# Editing a nanobody against a *Kurthia zopfii* excinuclease

The target is an excinuclease from *Kurthia zopfii*, or possibly one domain of it: MNKRFKITKLDEQQNPTLTLEQCKEYFGTMPDFTYEDAFISKNKEGVTMTIKGDFFMWQIQDVSFPFRFFDGEIYVAVSHPIIMEKVQEIAGDLQAEFIEG

The starting nanobody, numbered sequentially along the chain, is: QVQLVETGGGLVQAGGSLRLSCAASGSTFSIDLYGWFRQAPGKEREFVATILSINGKTYYADSVKGRFTISRDNGKNMVYLQMHSLKPEDTAIYYCAAGRLSSDNGLITDDYWGQGTQVTVSS

A model of the two together, with the target as the first chain:
Amino acid sequence: MNKRFKITKLDEQQNPTLTLEQCKEYFGTMPDFTYEDAFISKNKEGVTMTIKGDFFMWQIQDVSFPFRFFDGEIYVAVSHPIIMEKVQEIAGDLQAEFIEG
Amino acid sequence: QVQLVETGGGLVQAGGSLRLSCAASGSTFSIDLYGWFRQAPGKEREFVATILSINGKTYYADSVKGRFTISRDNGKNMVYLQMHSLKPEDTAIYYCAAGRLSSDNGLITDDYWGQGTQVTVSS
Repeated sequence: MNKRFKITKLDEQQNPTLTLEQCKEYFGTMPDFTYEDAFISKNKEGVTMTIKGDFFMWQIQDVSFPFRFFDGEIYVAVSHPIIMEKVQEIAGDLQAEFIEG
Repeated sequence: QVQLVETGGGLVQAGGSLRLSCAASGSTFSIDLYGWFRQAPGKEREFVATILSINGKTYYADSVKGRFTISRDNGKNMVYLQMHSLKPEDTAIYYCAAGRLSSDNGLITDDYWGQGTQVTVSS
């Protein structure tokens, strides 16, 4: 159903190397993204929660989808192939890999 | 409730062209995207193409880029898949799908599916 992927760029010692500043610079050139320092999420009971973090929100028509930067990697929930197409685009542009996980 | 009916499948020789049609009926005002998927014998259903219902932006699987085109007729609730340069590996049942974007969970779903139309590409 819904799978988590990460976009990662590892050095020779298998350490993630993407920085938040690199991501802000990259996504800042893309008109279909906005940066947010929080994300509003709903659980199964419909209760909303605010999650602080570094989120690059992908805008599709009038809805948005979070790409979260955390600890040198970018995380995204992939519920549909068009999100995967965007993941592949970002990974290619950053010269990074994408991995389920 | 949305119903999707595919037409236009058939037998075609490699290198040929074929145009699939998908007629959408029912409560289509709630549909945010239309797409085509395909399933070859013994394989998982795979993504082919999507078109967003309002801004018309399109997305394609790498295997069909440059050969297939998805389009919509705004006035008739019709979705098309124009296929060119067909290969035997394109042989599959092609399904039309309709889905929604949900801002609450960042979720894109394909909620409605047609029964499929067979495309067979002979060498």

All structures and effects described here come from computation, not measurement.

## Y59→V/S102→W

The starting nanobody serves as the first template, and Y59→V/S102→W weakens its predicted binding. Binder Y59, in CDR2, lies against target W58 and I82, whereas S102, in CDR3, has no consistent partner. The mutant cannot be placed reliably on the target. Valine may be too short to replace the ring, although the bulky tryptophan could also be responsible.

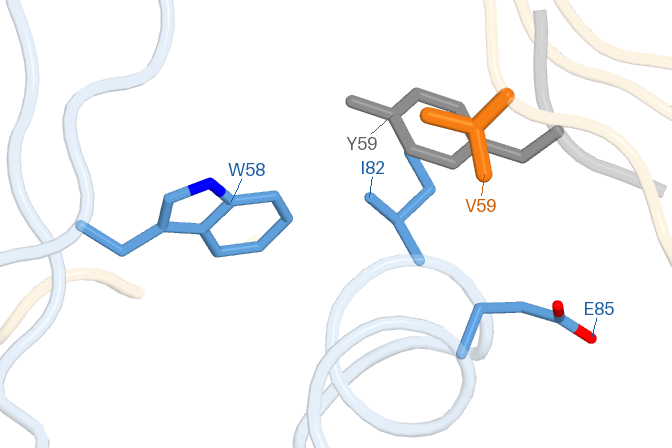
Y59→V beside target W58, I82 and E85, with the old side chain in gray, the new one in orange and target residues in blue. Here and below, any dashes link polar atoms that lie close in one sampled model; some don't hold up in repeat predictions, and the text doesn't count them.

## D32→Y/L52→Y/Y59→F

Predicted binding is far weaker with D32→Y/L52→Y/Y59→F. In the template, CDR1 residue D32 grazes target Q61, while in CDR2, L52 rests on target I60 and Q61, and Y59 on target W58 and I82. The mutant has no dependable binding mode. Two new rings might crowd the target loop around Q61, but their effect cannot be separated from removing the Y59 hydroxyl.

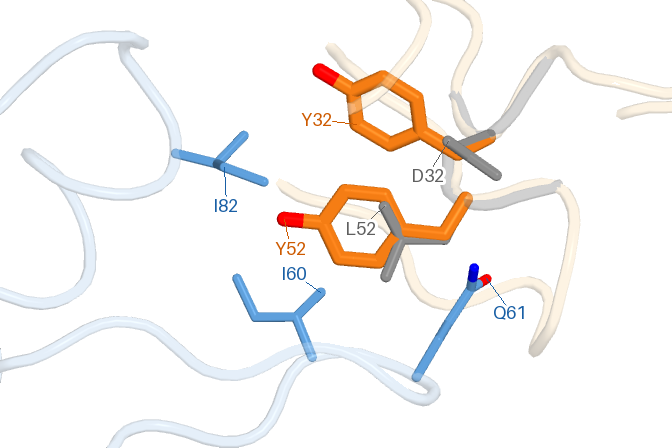
L52→Y and D32→Y, overlaid on the template's pose, with target I60, Q61 and I82.

## L33→P

The single edit L33→P is expected to hurt severely. This CDR1 leucine lies against target H80, and with proline no convincing complex emerges. Proline shortens the side chain, removes the backbone NH and restricts backbone angles, so it may disturb both the contact and the loop's shape.

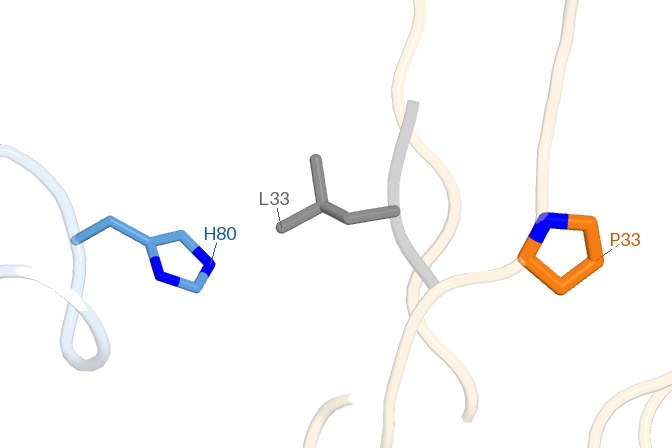
L33→P, overlaid on the template's pose, beside target H80.

## L107→M

L107→M leaves predicted binding about the same and is not retained. The CDR3 leucine only brushes target F65 and S79, while methionine settles against S79. Closer contact with this small polar residue apparently offers methionine little advantage.

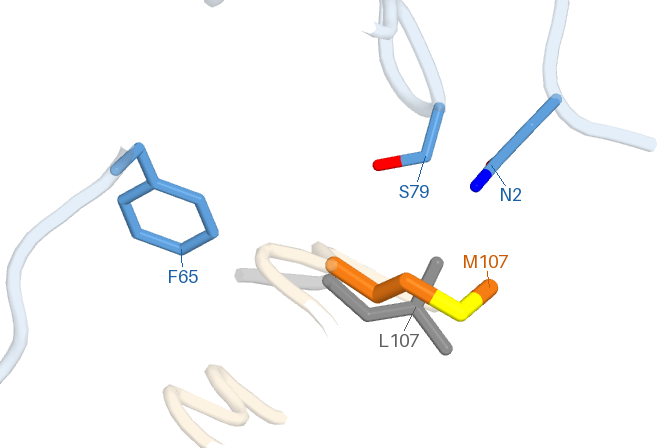
L107→M near target N2, F65 and S79.

## Y59→M/S103→T/I108→V

With Y59→M/S103→T/I108→V, predicted binding falls sharply. Binder I108, in CDR3, nestles among target F65, H80, I82 and I83 and makes a backbone hydrogen bond to target S79, whereas binder S103 hardly reaches target V63. The mutant's placement is uncertain. Valine may underfill the site of I108, and methionine may poorly replace the Y59 ring against target W58 and I82, but neither effect is isolated.

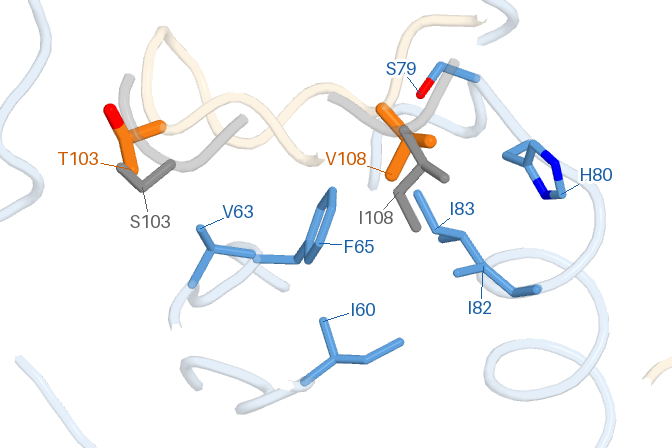
I108→V and S103→T with target V63, F65, S79, H80, I82 and I83.

## S103→K/G106→Q

S103→K/G106→Q strengthens predicted binding and becomes the template. Both original CDR3 residues only skim the target. Binder K103 now lies along target D62 and V63, forming a salt bridge with that aspartate, and binder Q106 reaches target F39, F65 and P66. The longer side chains seem to span gaps that serine and glycine leave open, though either edit could supply most of the gain.

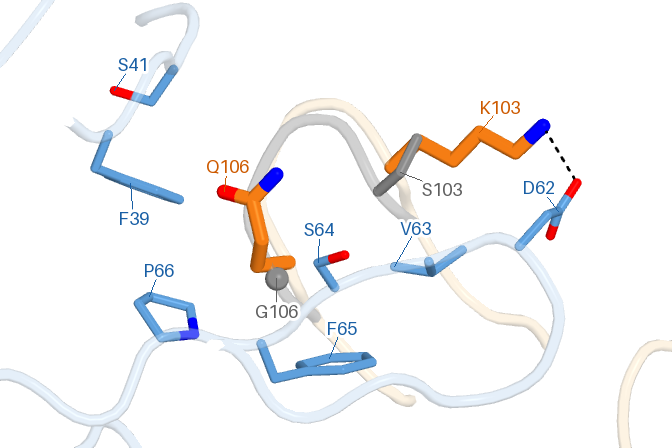
G106→Q and S103→K with target F39, D62, V63, F65 and P66.

## D32→Y/Q106→L/D110→E

A large loss of predicted binding follows D32→Y/Q106→L/D110→E. In the template, D32 lightly touches target Q61, Q106 meets target F39, F65 and P66, and CDR3 residue D110 hydrogen-bonds to target H80. Glutamate keeps the charge, but its extra methylene could misalign that bond. Without a reliable model of the mutant, the other two edits remain equally suspect.

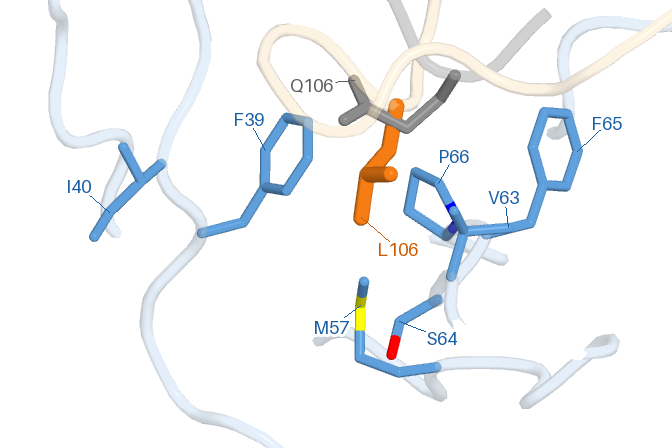
Q106→L among target F39, V63, F65 and P66.

## L101→R/S102→F

L101→R/S102→F is expected to hurt greatly. Binder L101, in CDR3, sits against target I60, Q61 and V63, while its neighbour S102 only grazes V63. The mutant finds no well-defined position. Burying a charged arginine against two aliphatic side chains would plausibly be costly, and phenylalanine may add crowding.

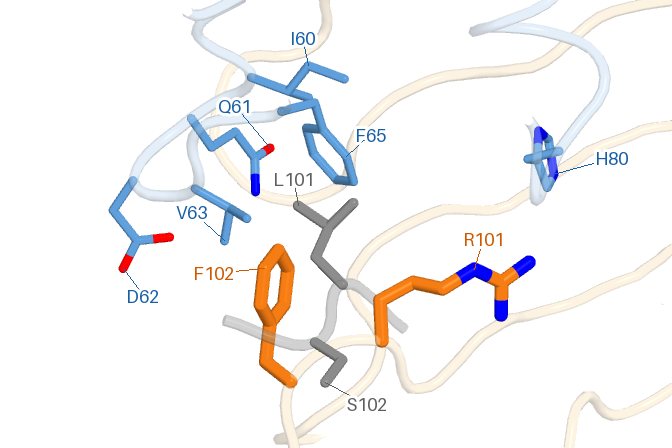
L101→R and S102→F, overlaid on the template's pose, with target I60, Q61, V63 and F65.

## Y59→T

On its own, Y59→T makes predicted binding far weaker. The tyrosine covers target W58 and I82, and the threonine mutant yields no trustworthy complex. A small, branched, polar residue probably cannot replace that broad ring. This agrees with the earlier losses involving valine, methionine and phenylalanine here, although those come with other edits.

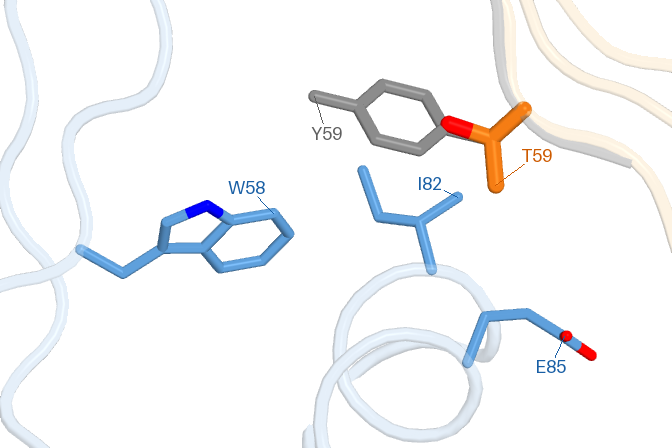
Y59→T, overlaid on the template's pose, with target W58, I82 and E85.

## L33→Y

Predicted binding drops steeply with L33→Y. Binder L33 makes only marginal contact with target H80 in this template, yet the mutant has no reliable placement, so the contact alone does not explain the loss. Since proline also fares badly, leucine may help support the shape of the binder's own loops.

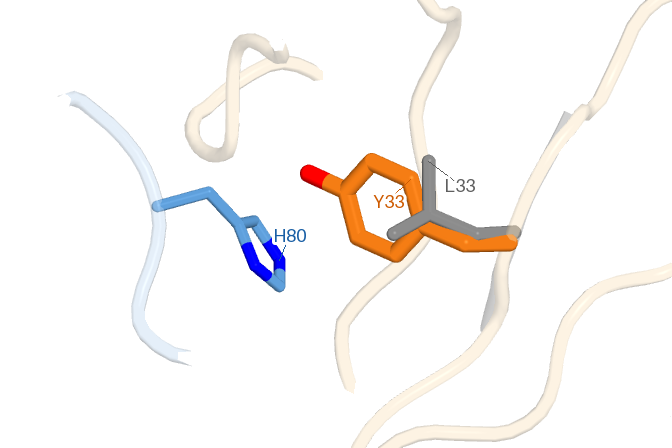
L33→Y beside target H80.

## N55→Q/Q106→Y/L107→I

N55→Q/Q106→Y/L107→I is expected to help, and all three edits are carried forward. In CDR2, Q55 turns a glancing contact with target Q61 into packing and a backbone hydrogen bond. Binder Y106 keeps contact with target F39 and P66, loses it with F65, and hydrogen-bonds to the backbone of target I40. Binder I107 settles on target S79.

Elsewhere, binder K65 gains a salt bridge to target E85, while binder K57 approaches the like charge of target K86. This comparison alone cannot assign the benefit to one edit.

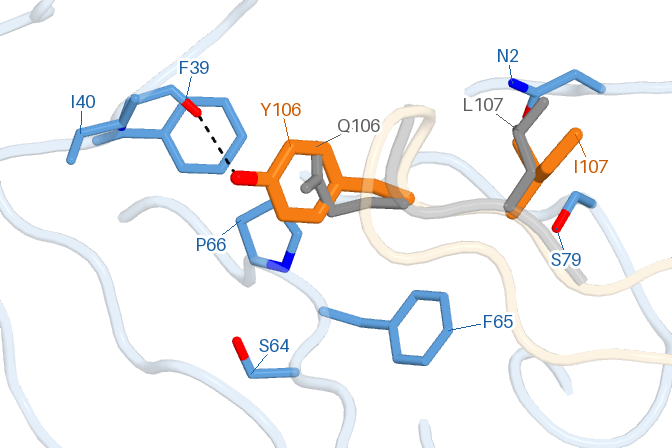
Q106→Y and L107→I with target F39, I40, F65, P66 and S79.

## S102→A/Y106→E

Predicted binding is weaker for S102→A/Y106→E. Alanine gives up the serine's faint contacts with target V63 and F65. Binder E106 still lies against target F39 and P66 and adds F65, but lacks the hydrogen bond to target I40. A carboxylate probably suits this nonpolar patch poorly, although the alanine may share the blame.

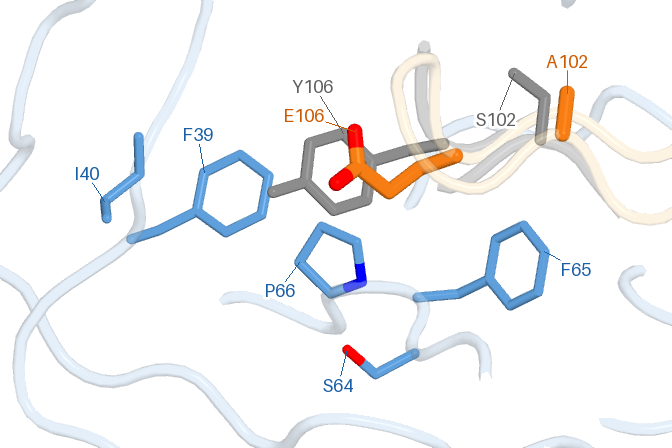
Y106→E and S102→A with target F39, I40, F65 and P66.

## I54→H/Q55→S/D110→Y

I54→H/Q55→S/D110→Y greatly weakens predicted binding. Binder I54 and Q55 both lie against target Q61 and make backbone hydrogen bonds to it, while binder D110 bonds to target H80. No clear arrangement emerges for the mutant. Backbone bonds can survive substitution in principle, so the loss may reflect a reshaped CDR2, removal of the carboxylate facing H80, or both.

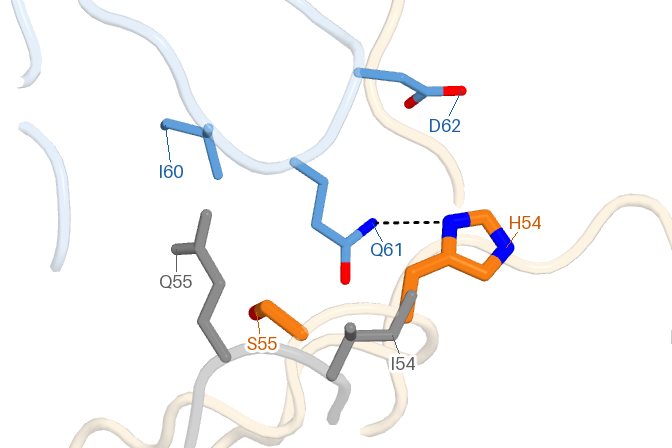
I54→H and Q55→S with target I60, Q61 and D62.

## Y106→Q

The reversion Y106→Q makes essentially no difference to predicted binding, and the template keeps tyrosine. Glutamine contacts target F39, F65 and P66 without bonding to the backbone of target I40, so that bond appears dispensable. By inference, the earlier three-edit gain owes more to N55→Q, L107→I or both, and the S102→A/Y106→E loss owes more to the new charge or the alanine than to the missing bond.

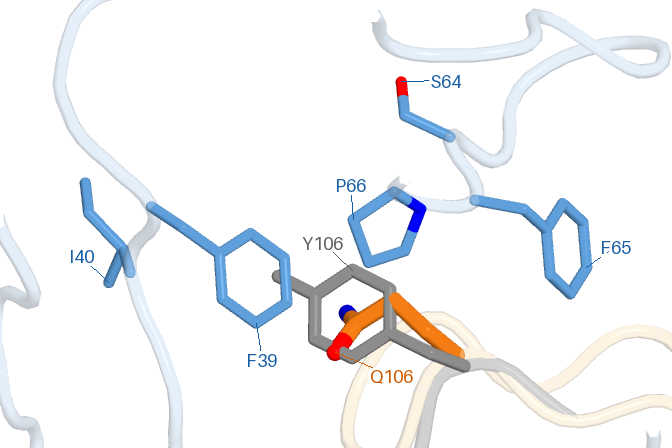
Y106→Q with target F39, I40, F65 and P66.

## L101→I

Predicted binding is stronger with L101→I, which enters the template. Isoleucine keeps the contacts with target I60, Q61 and V63, although both it and binder I108 lose contact with target F65. Meanwhile, binder S53 and the backbone of binder D32 gain hydrogen bonds to target Q61, and binder Q55 reaches target I60. Moving the side-chain branch closer to the backbone may let CDR1 and CDR2 fit more snugly around this target loop.

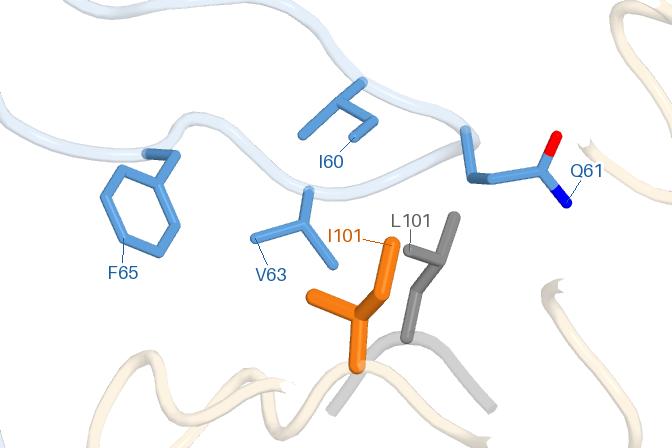
L101→I with target I60, Q61, V63 and F65.

## I101→T/Y106→N/I107→L

I101→T/Y106→N/I107→L is expected to hurt badly. The binder shifts on the target. Its T101 hydrogen-bonds to target D62 but leaves target I60, N106 trades the tyrosine's broad contacts for a bond to the backbone of target S64, and L107 makes only light contacts. CDR1 also loses its bond to target Q61 and its packing against target H80. The new polar bonds apparently fail to repay the lost packing, even with binder D32 no longer close to the like charge of target D62.

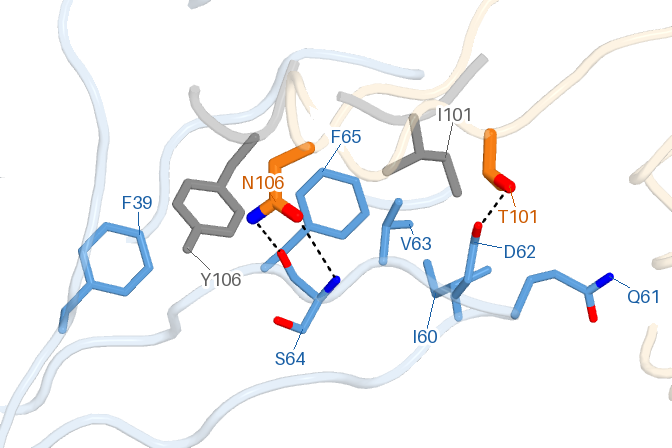
Y106→N and I101→T with target F39, I60, D62, V63 and S64.

## S53→Q

S53→Q reduces predicted binding. The CDR2 serine hydrogen-bonds to target Q61, which the longer glutamine scarcely touches. Binder D32 also loses its backbone bond to Q61, and binder Q55 leaves target I60, although Y106 gains contact with target S64. A short side chain seems to fit this close network better.

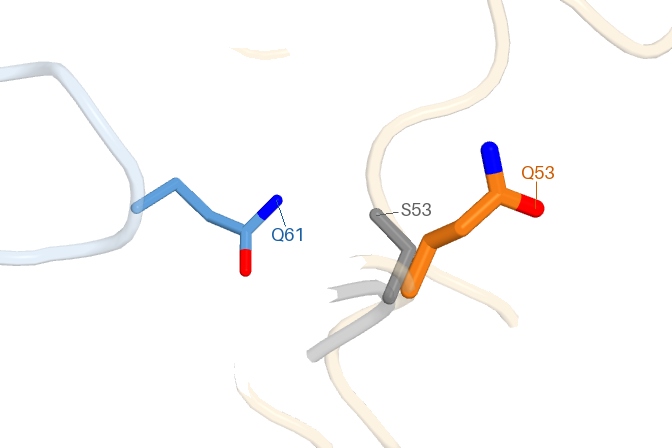
S53→Q beside target Q61.

## I54→K/I108→Y/D110→K

Predicted binding is much weaker with I54→K/I108→Y/D110→K. In the template, I54 engages target Q61, I108 fits against target H80, I82 and I83, and D110 bonds to H80. The mutant cannot be positioned with confidence. Tyrosine may overfill the site of I108, and reversing the charge at binder position 110 probably disrupts its hydrogen bond, but the separate contributions are unknown.

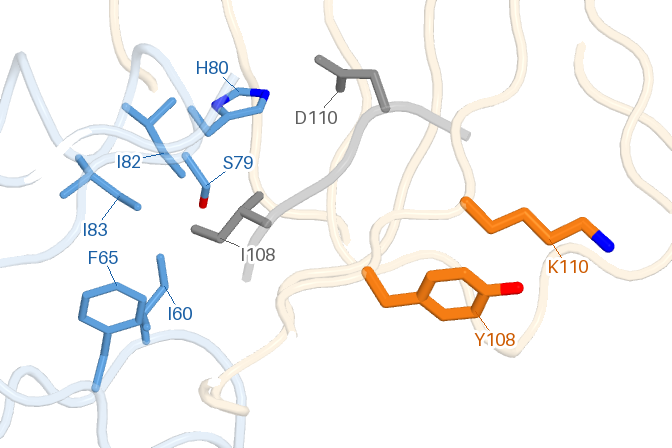
I108→Y and D110→K, overlaid on the template's pose, with target S79, H80, I82 and I83.

## The final design and what the target asks of a binder

The best design carries N55→Q/L101→I/S103→K/G106→Y/L107→I: QVQLVETGGGLVQAGGSLRLSCAASGSTFSIDLYGWFRQAPGKEREFVATILSIQGKTYYADSVKGRFTISRDNGKNMVYLQMHSLKPEDTAIYYCAAGRISKDNYIITDDYWGQGTQVTVSS

Its interface is modelled confidently, and its predicted binding is far stronger than that of the starting nanobody.

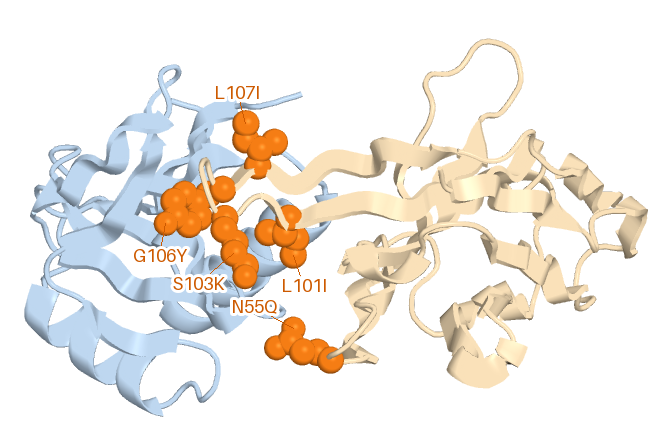
The final complex, with the target in pale blue, the binder in pale orange and side chains that differ from the start as orange spheres.

Around target S79 to I83, the predictions favor preserving the original contacts: aliphatic L33 and I108, aromatic Y59, and the short carboxylate of D110 facing target H80. Binder F47 and T50 add packing against target I82. Single edits support keeping L33 and Y59, whereas the evidence for I108 and D110 comes only from combinations.

Around target I60 to V63, they favor a close fit of nonpolar side chains and hydrogen bonds. Isoleucine is preferred to leucine at binder position 101, and serine to glutamine at 53. Binder L52 covers target I60, while D32, I54 and Q55 help hold target Q61.

Further along CDR3, the favored designs place a long, uncharged side chain, glutamine or tyrosine, at position 106 against target F39, F65 and P66, and a lysine at 103 opposite target D62. Binder D104 and K65 make further salt bridges to target K42 and E85, respectively.

The predictions disfavor proline or tyrosine at binder position 33 and small residues at 59. More tentatively, they argue against polar or charged residues at 101, an acidic or short polar residue at 106, resizing I108 and replacing D110. An added hydrogen bond is not enough to improve predicted binding, particularly when nonpolar packing is lost with it.